Reshaping a minibinder for an ABC transporter substrate-binding protein

The target, an ABC transporter substrate-binding protein: MHRRSLIAAALAGLPLAAARSQDFPTRPVRVVVGFPPGGGTDLVARPLAQKVQGIFGQSVVVDNRAGANGSVGLEVVAKSPPDGYTIGHVNSSVVVTNPLLYKNLAVNVERDLVPVCTVADSAVVLAVPADLPARDLRELVALAKVKPGQLNFGSGGLGSVDHLSFEVLKRQTGVEFLHVPYRGGGPALNDMIGGRVQLMISSYGMYKGQVDAGRVRIVAVLAPERHPALPDVPTGVEQGWPDLIVPAWQGIVAPAQTPAAILDKVEAAYRSALADPEVKALLISLGYFPIFRGQKDAARMIRDETVRWGTIIRELGIQLD

The starting binder, 63 residues long: MDDLYLTREQAIERVKDALDAGDPLAALIFGQKAEEIGFKDFDEEEDPEYQELMLKAVDARFG

The site spans the target's loop at P36–G39, the helix carrying L43, R46 and Q50, and patches around G186, M206 and L286. The binder approaches with its second and third helices and nearby loops. All structures and binding outcomes here are computed predictions, not measurements. Each variant is made from, and compared with, the best design so far, initially the starting binder.

Problem: The binder's E35 only grazes the target's G39. After the E35D replacement, does predicted binding go down?

Solution: Yes, it goes down, and the complex cannot be modeled reliably. Aspartate keeps the charge on a shorter side chain, but so slight a contact does not explain the loss.

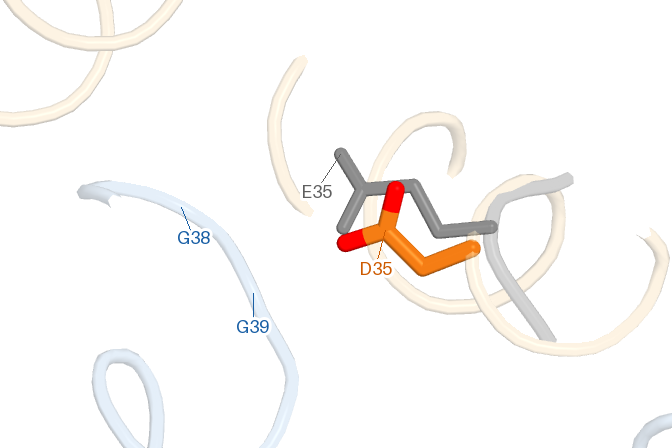
E35D near the target's G38 and G39, with the old side chain gray, the new one orange and target residues blue. These views use one predicted model apiece and draw its polar contacts as dashes; the text follows the consensus of the predictions, so the two can differ.

Problem: The binder's Y5 rests on the target's G186, P187 and N190, E35 grazes G39, E36 hydrogen-bonds to S203, and E45 lies against P36. Do Y5R, E35D, E36D and E45M together disrupt association?

Solution: Yes, predicted association is severely disrupted, with no dependable pose. E35D is unfavorable alone, and the others cannot be judged separately.

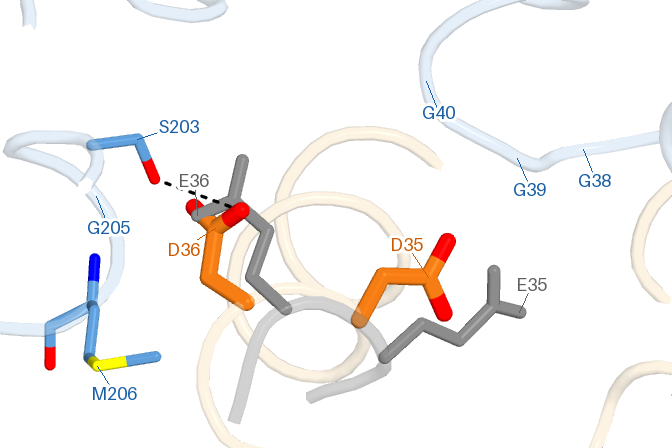
E36D and E35D beside the target's G39, G40, S203 and M206.

Problem: The binder's M1 touches the target's R215, E35 grazes G39, and V58 meets P37 and R46. F62 covers R46 and P47 while its backbone hydrogen-bonds to Q50. Is a variant with M1F, E35T, V58Y and F62V worth pursuing?

Solution: Not for binding, which is predicted to stay about level. F1 touches the target's I193, T35 has no lasting contact, and V62 only brushes Q50. Y58 covers R46 and P47 and hydrogen-bonds to R46's backbone, so its ring may stand in for the one removed at 62.

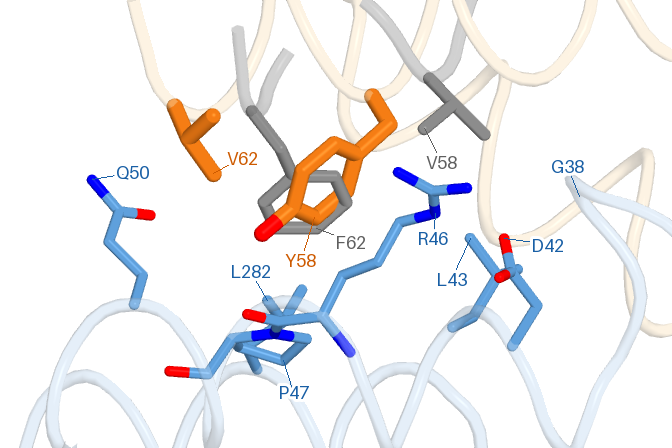
V58Y and F62V by the target's R46, P47 and Q50.

Problem: The binder's F62 lies over the target's R46 and P47. After F62D, does predicted binding go down?

Solution: Yes, steeply, and the binder's placement becomes uncertain. Although aspartate could attract arginine, this surface probably needs nonpolar cover, and here no other ring supplies it.

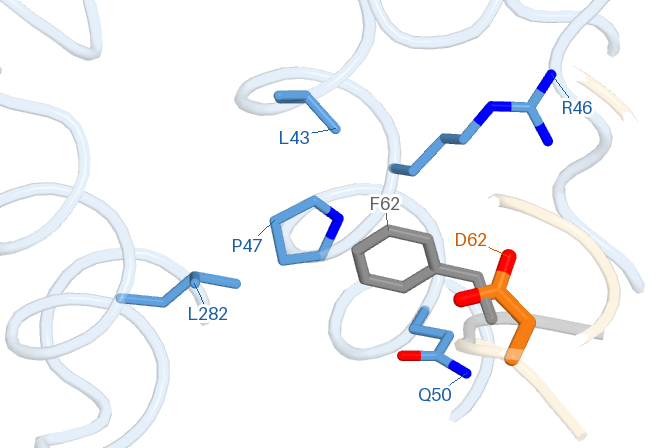
F62D, laid onto the earlier design's pose, near the target's R46, P47 and Q50.

Problem: The binder's L28 sits against the target's L43. Does L28Y disrupt association?

Solution: Yes, predicted association is disrupted, and no trustworthy pose emerges. Two leucines make a natural hydrophobic pair, and a rigid tyrosine ring may not fit the same space.

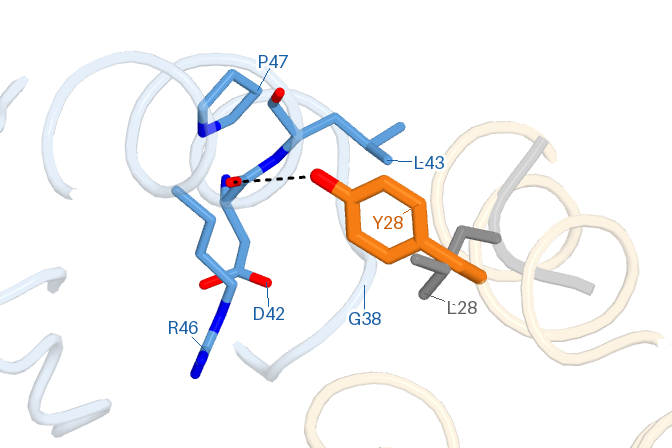
L28Y beside the target's D42, L43 and R46.

Problem: The binder's Q32 also leans on the target's L43. Is the Q32G variant worth pursuing?

Solution: No, it is predicted to bind worse, without a settled pose. Glycine has no side chain to cover L43 and may also loosen the binder's second helix.

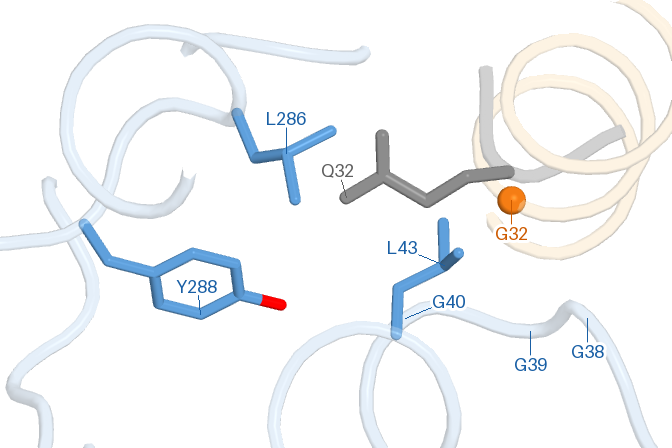
Q32G near the target's G40, L43, L286 and Y288.

Problem: The binder's V58 contacts the target's P37 and R46. After V58Y alone, does predicted binding go down?

Solution: Yes, it goes down, leaving the pose in doubt. This tyrosine was tolerated in the variant that also shrank F62, so perhaps rings at both positions crowd each other.

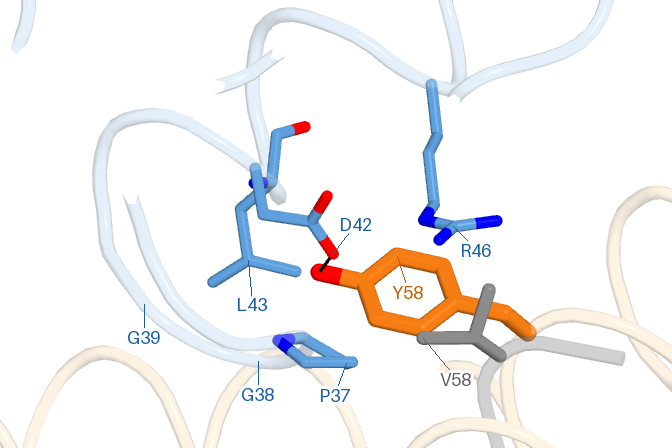
V58Y by the target's P37, L43 and R46.

Problem: The binder's M1 touches the target's R215, L28 meets L43, E45 meets P36, and F62 covers R46 and P47. Do M1T, L28I, E45M and F62M disrupt association?

Solution: Yes, predicted association suffers greatly, and no reliable complex results. Isoleucine and methionine keep positions 28 and 62 hydrophobic while changing their shape, but the blame cannot be assigned to any one replacement.

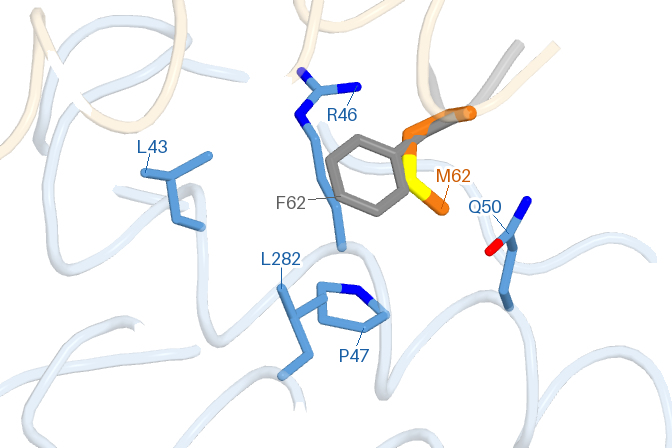
F62M, laid onto the earlier design's pose, near the target's R46, P47 and L282.

Problem: The binder's Q51, in the third helix, rests on the target's P36. Is the Q51M variant worth pursuing?

Solution: No, it is predicted to bind far worse, with no credible pose. Methionine might seem a good partner for proline, and the contacts do not explain the drop. Glutamine's polar tip may matter here.

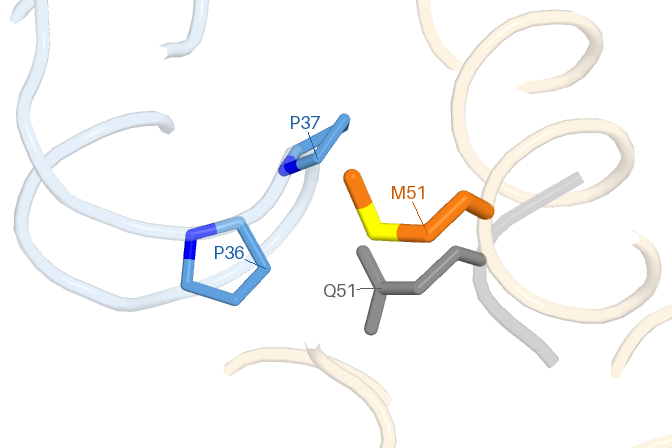
Q51M beside the target's P36 and P37.

Problem: The binder's K33, in the second helix, has no lasting contact with the target. After K33R, does predicted binding go down?

Solution: No, it goes up instead, and this variant becomes the best design so far. R33 lies against the target's K208 despite their like charges, while the binder's M1 leaves R215. Arginine's reach and flat end probably add packing that outweighs the repulsion.

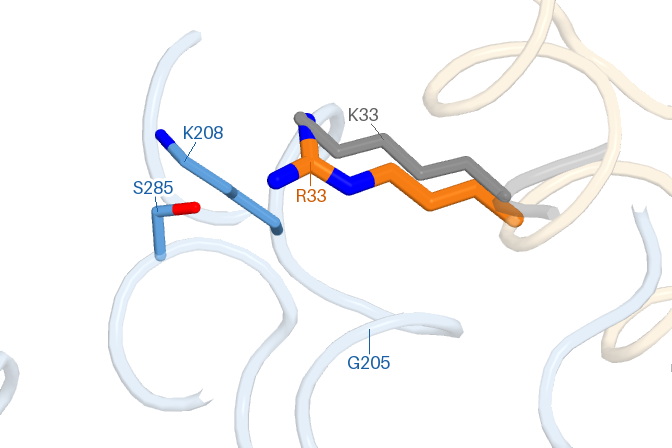
K33R near the target's G205, K208 and S285.

Problem: The binder's L25, in the same helix, touches the target's L282. Does L25M disrupt association?

Solution: No, predicted association is promoted, and L25M is kept alongside K33R. M25 still touches L282, while the binder's E45 gains the target's A66 and M54 gains P37. Flexible methionine may let the whole binder settle more closely.

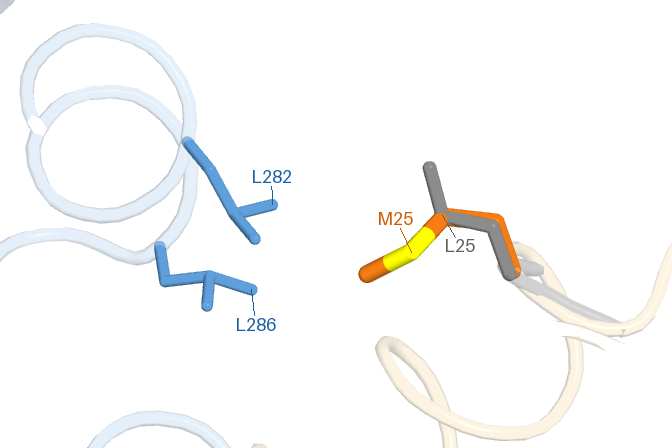
L25M by the target's L282 and L286.

Problem: The binder's M1 now touches the target's G186, L189 and N190, D2 grazes Q210, and Y5 rests on G186 and P187. I37 meets M206 and shares a backbone hydrogen bond with G186. Is a variant with M1H, D2L, Y5F and I37Y worth pursuing?

Solution: No, it is predicted to bind far worse. Y37 reaches the target's G186, L189 and M206, but the backbone bond to G186 disappears. H1 and L2 hardly engage, F5 keeps only P187, and R33 leaves G205 and K208. These losses may outweigh the new contacts, though no replacement is isolated.

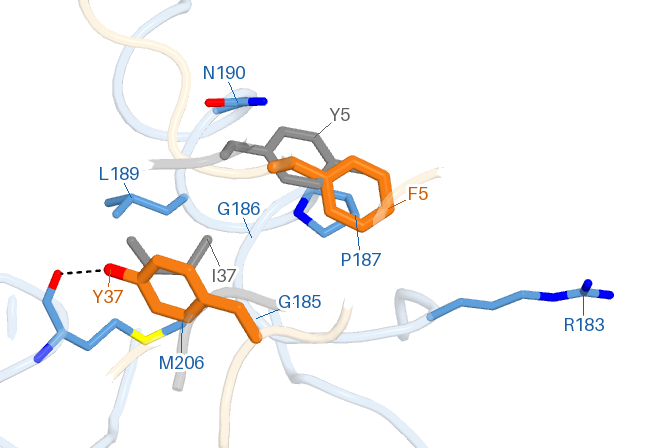
I37Y and Y5F near the target's G186, P187, L189 and M206.

Problem: The binder's M1 touches the target's G186, L189 and N190, G31 grazes G38, and R33 lies on G205 and K208. Q32 now meets L43 and L286, hydrogen-bonding to Y288 and the L286 backbone. After M1N, G31H, Q32A and R33Y, does predicted binding go down?

Solution: Yes, it goes down. H31 rests on the target's G38 and Y33 adds a hydrogen bond to S285's backbone, but N1 only brushes N190 and A32 scarcely reaches L43 and L286. As with Q32G, a short side chain at 32 is a plausible cause, although not isolated here.

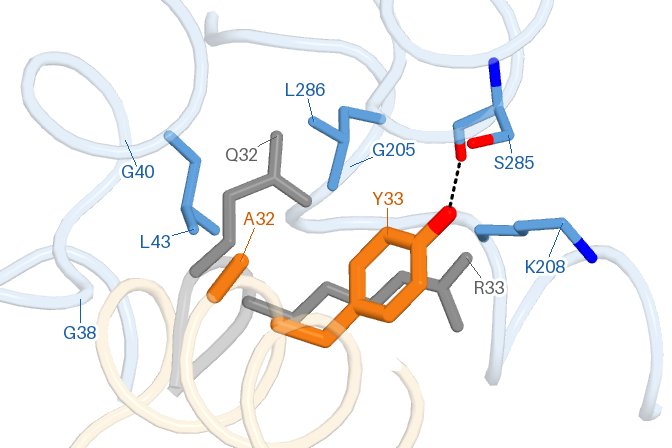
R33Y and Q32A by the target's L43, K208, S285 and L286.

Problem: The binder's loop residue E45 contacts the target's P36 and A66. Does E45L disrupt association?

Solution: Yes, predicted association is badly disrupted. L45 keeps only P36, and the binder's Q51 and M54 both lose the target's P37. Glutamate may help seat this loop and the following helix, which would also fit the poor results of the variants containing E45M.

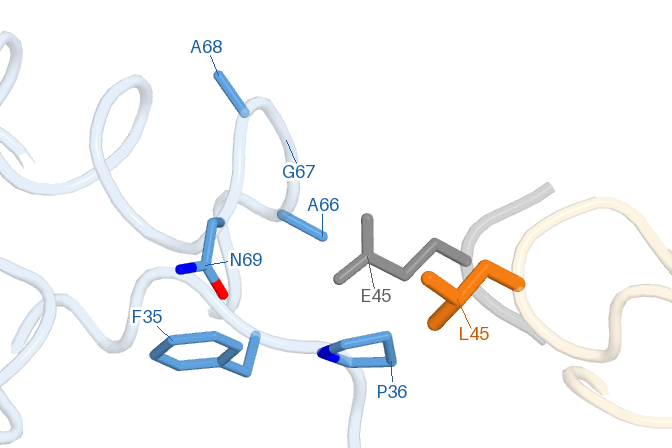
E45L beside the target's P36, A66 and G67.

Problem: The binder's I29 grazes the target's L286, and E44 grazes P36. Q32 meets L43 and L286, hydrogen-bonding to L286 and Y288, while I37 touches M206 and pairs with G186's backbone. Is a variant with I29Y, Q32M, I37Q and E44V worth pursuing?

Solution: Yes, it is predicted to bind far better, and all four replacements are kept. Y29 rests on the target's L286, V44 on P36, and M32 nestles among G40, L43, L286 and Y288. Q37's backbone hydrogen-bonds to both G185 and G186, and R33 trades K208 for a bond to L286's backbone. Fuller nonpolar packing and backbone pairing probably help, but the credit belongs to the group.

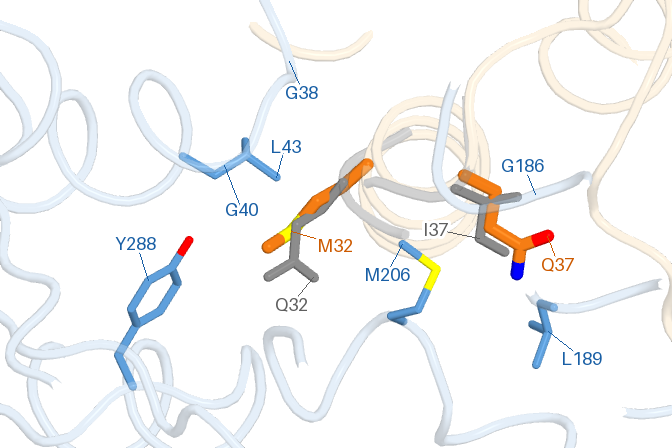
Q32M and I37Q near the target's L43, G186, M206 and Y288.

The best design overall carries L25M, I29Y, Q32M, K33R, I37Q and E44V. It is predicted to bind far better than the starting binder, and its interface is modeled with confidence.

Its sequence: MDDLYLTREQAIERVKDALDAGDPMAALYFGMRAEEQGFKDFDVEEDPEYQELMLKAVDARFG

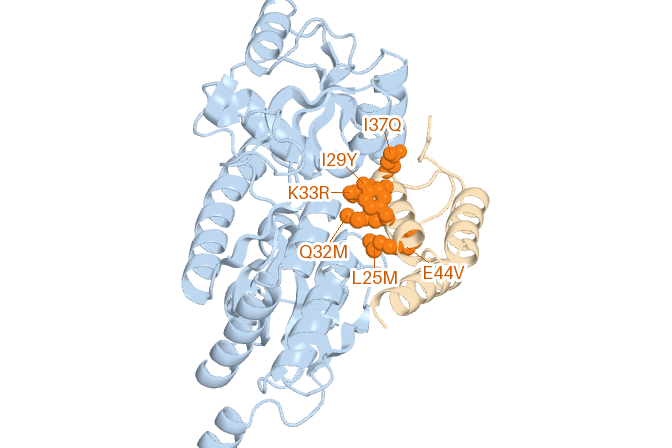
The final complex, with the target pale blue, the binder pale orange and side chains that differ from the start as orange spheres.

The predictions favor a largely nonpolar second helix against the target's L43, L282 and L286: methionine at binder position 25, leucine at 28 and, as part of a group, tyrosine at 29 and methionine at 32. They favor arginine at 33, and a residue at 37 whose backbone can pair with the target's G185 and G186.

Around the target's P36 and P37, they favor keeping the binder's polar E45 and Q51 alongside nonpolar V44, M54 and L55. Over the target's R46 and P47, they favor one aromatic ring, F62, with a small V58 beside it. They argue against aspartate at binder positions 35 or 62, tyrosine at 28, a very small residue at 32, rings at both 58 and 62, and hydrophobic replacements at 45 or 51.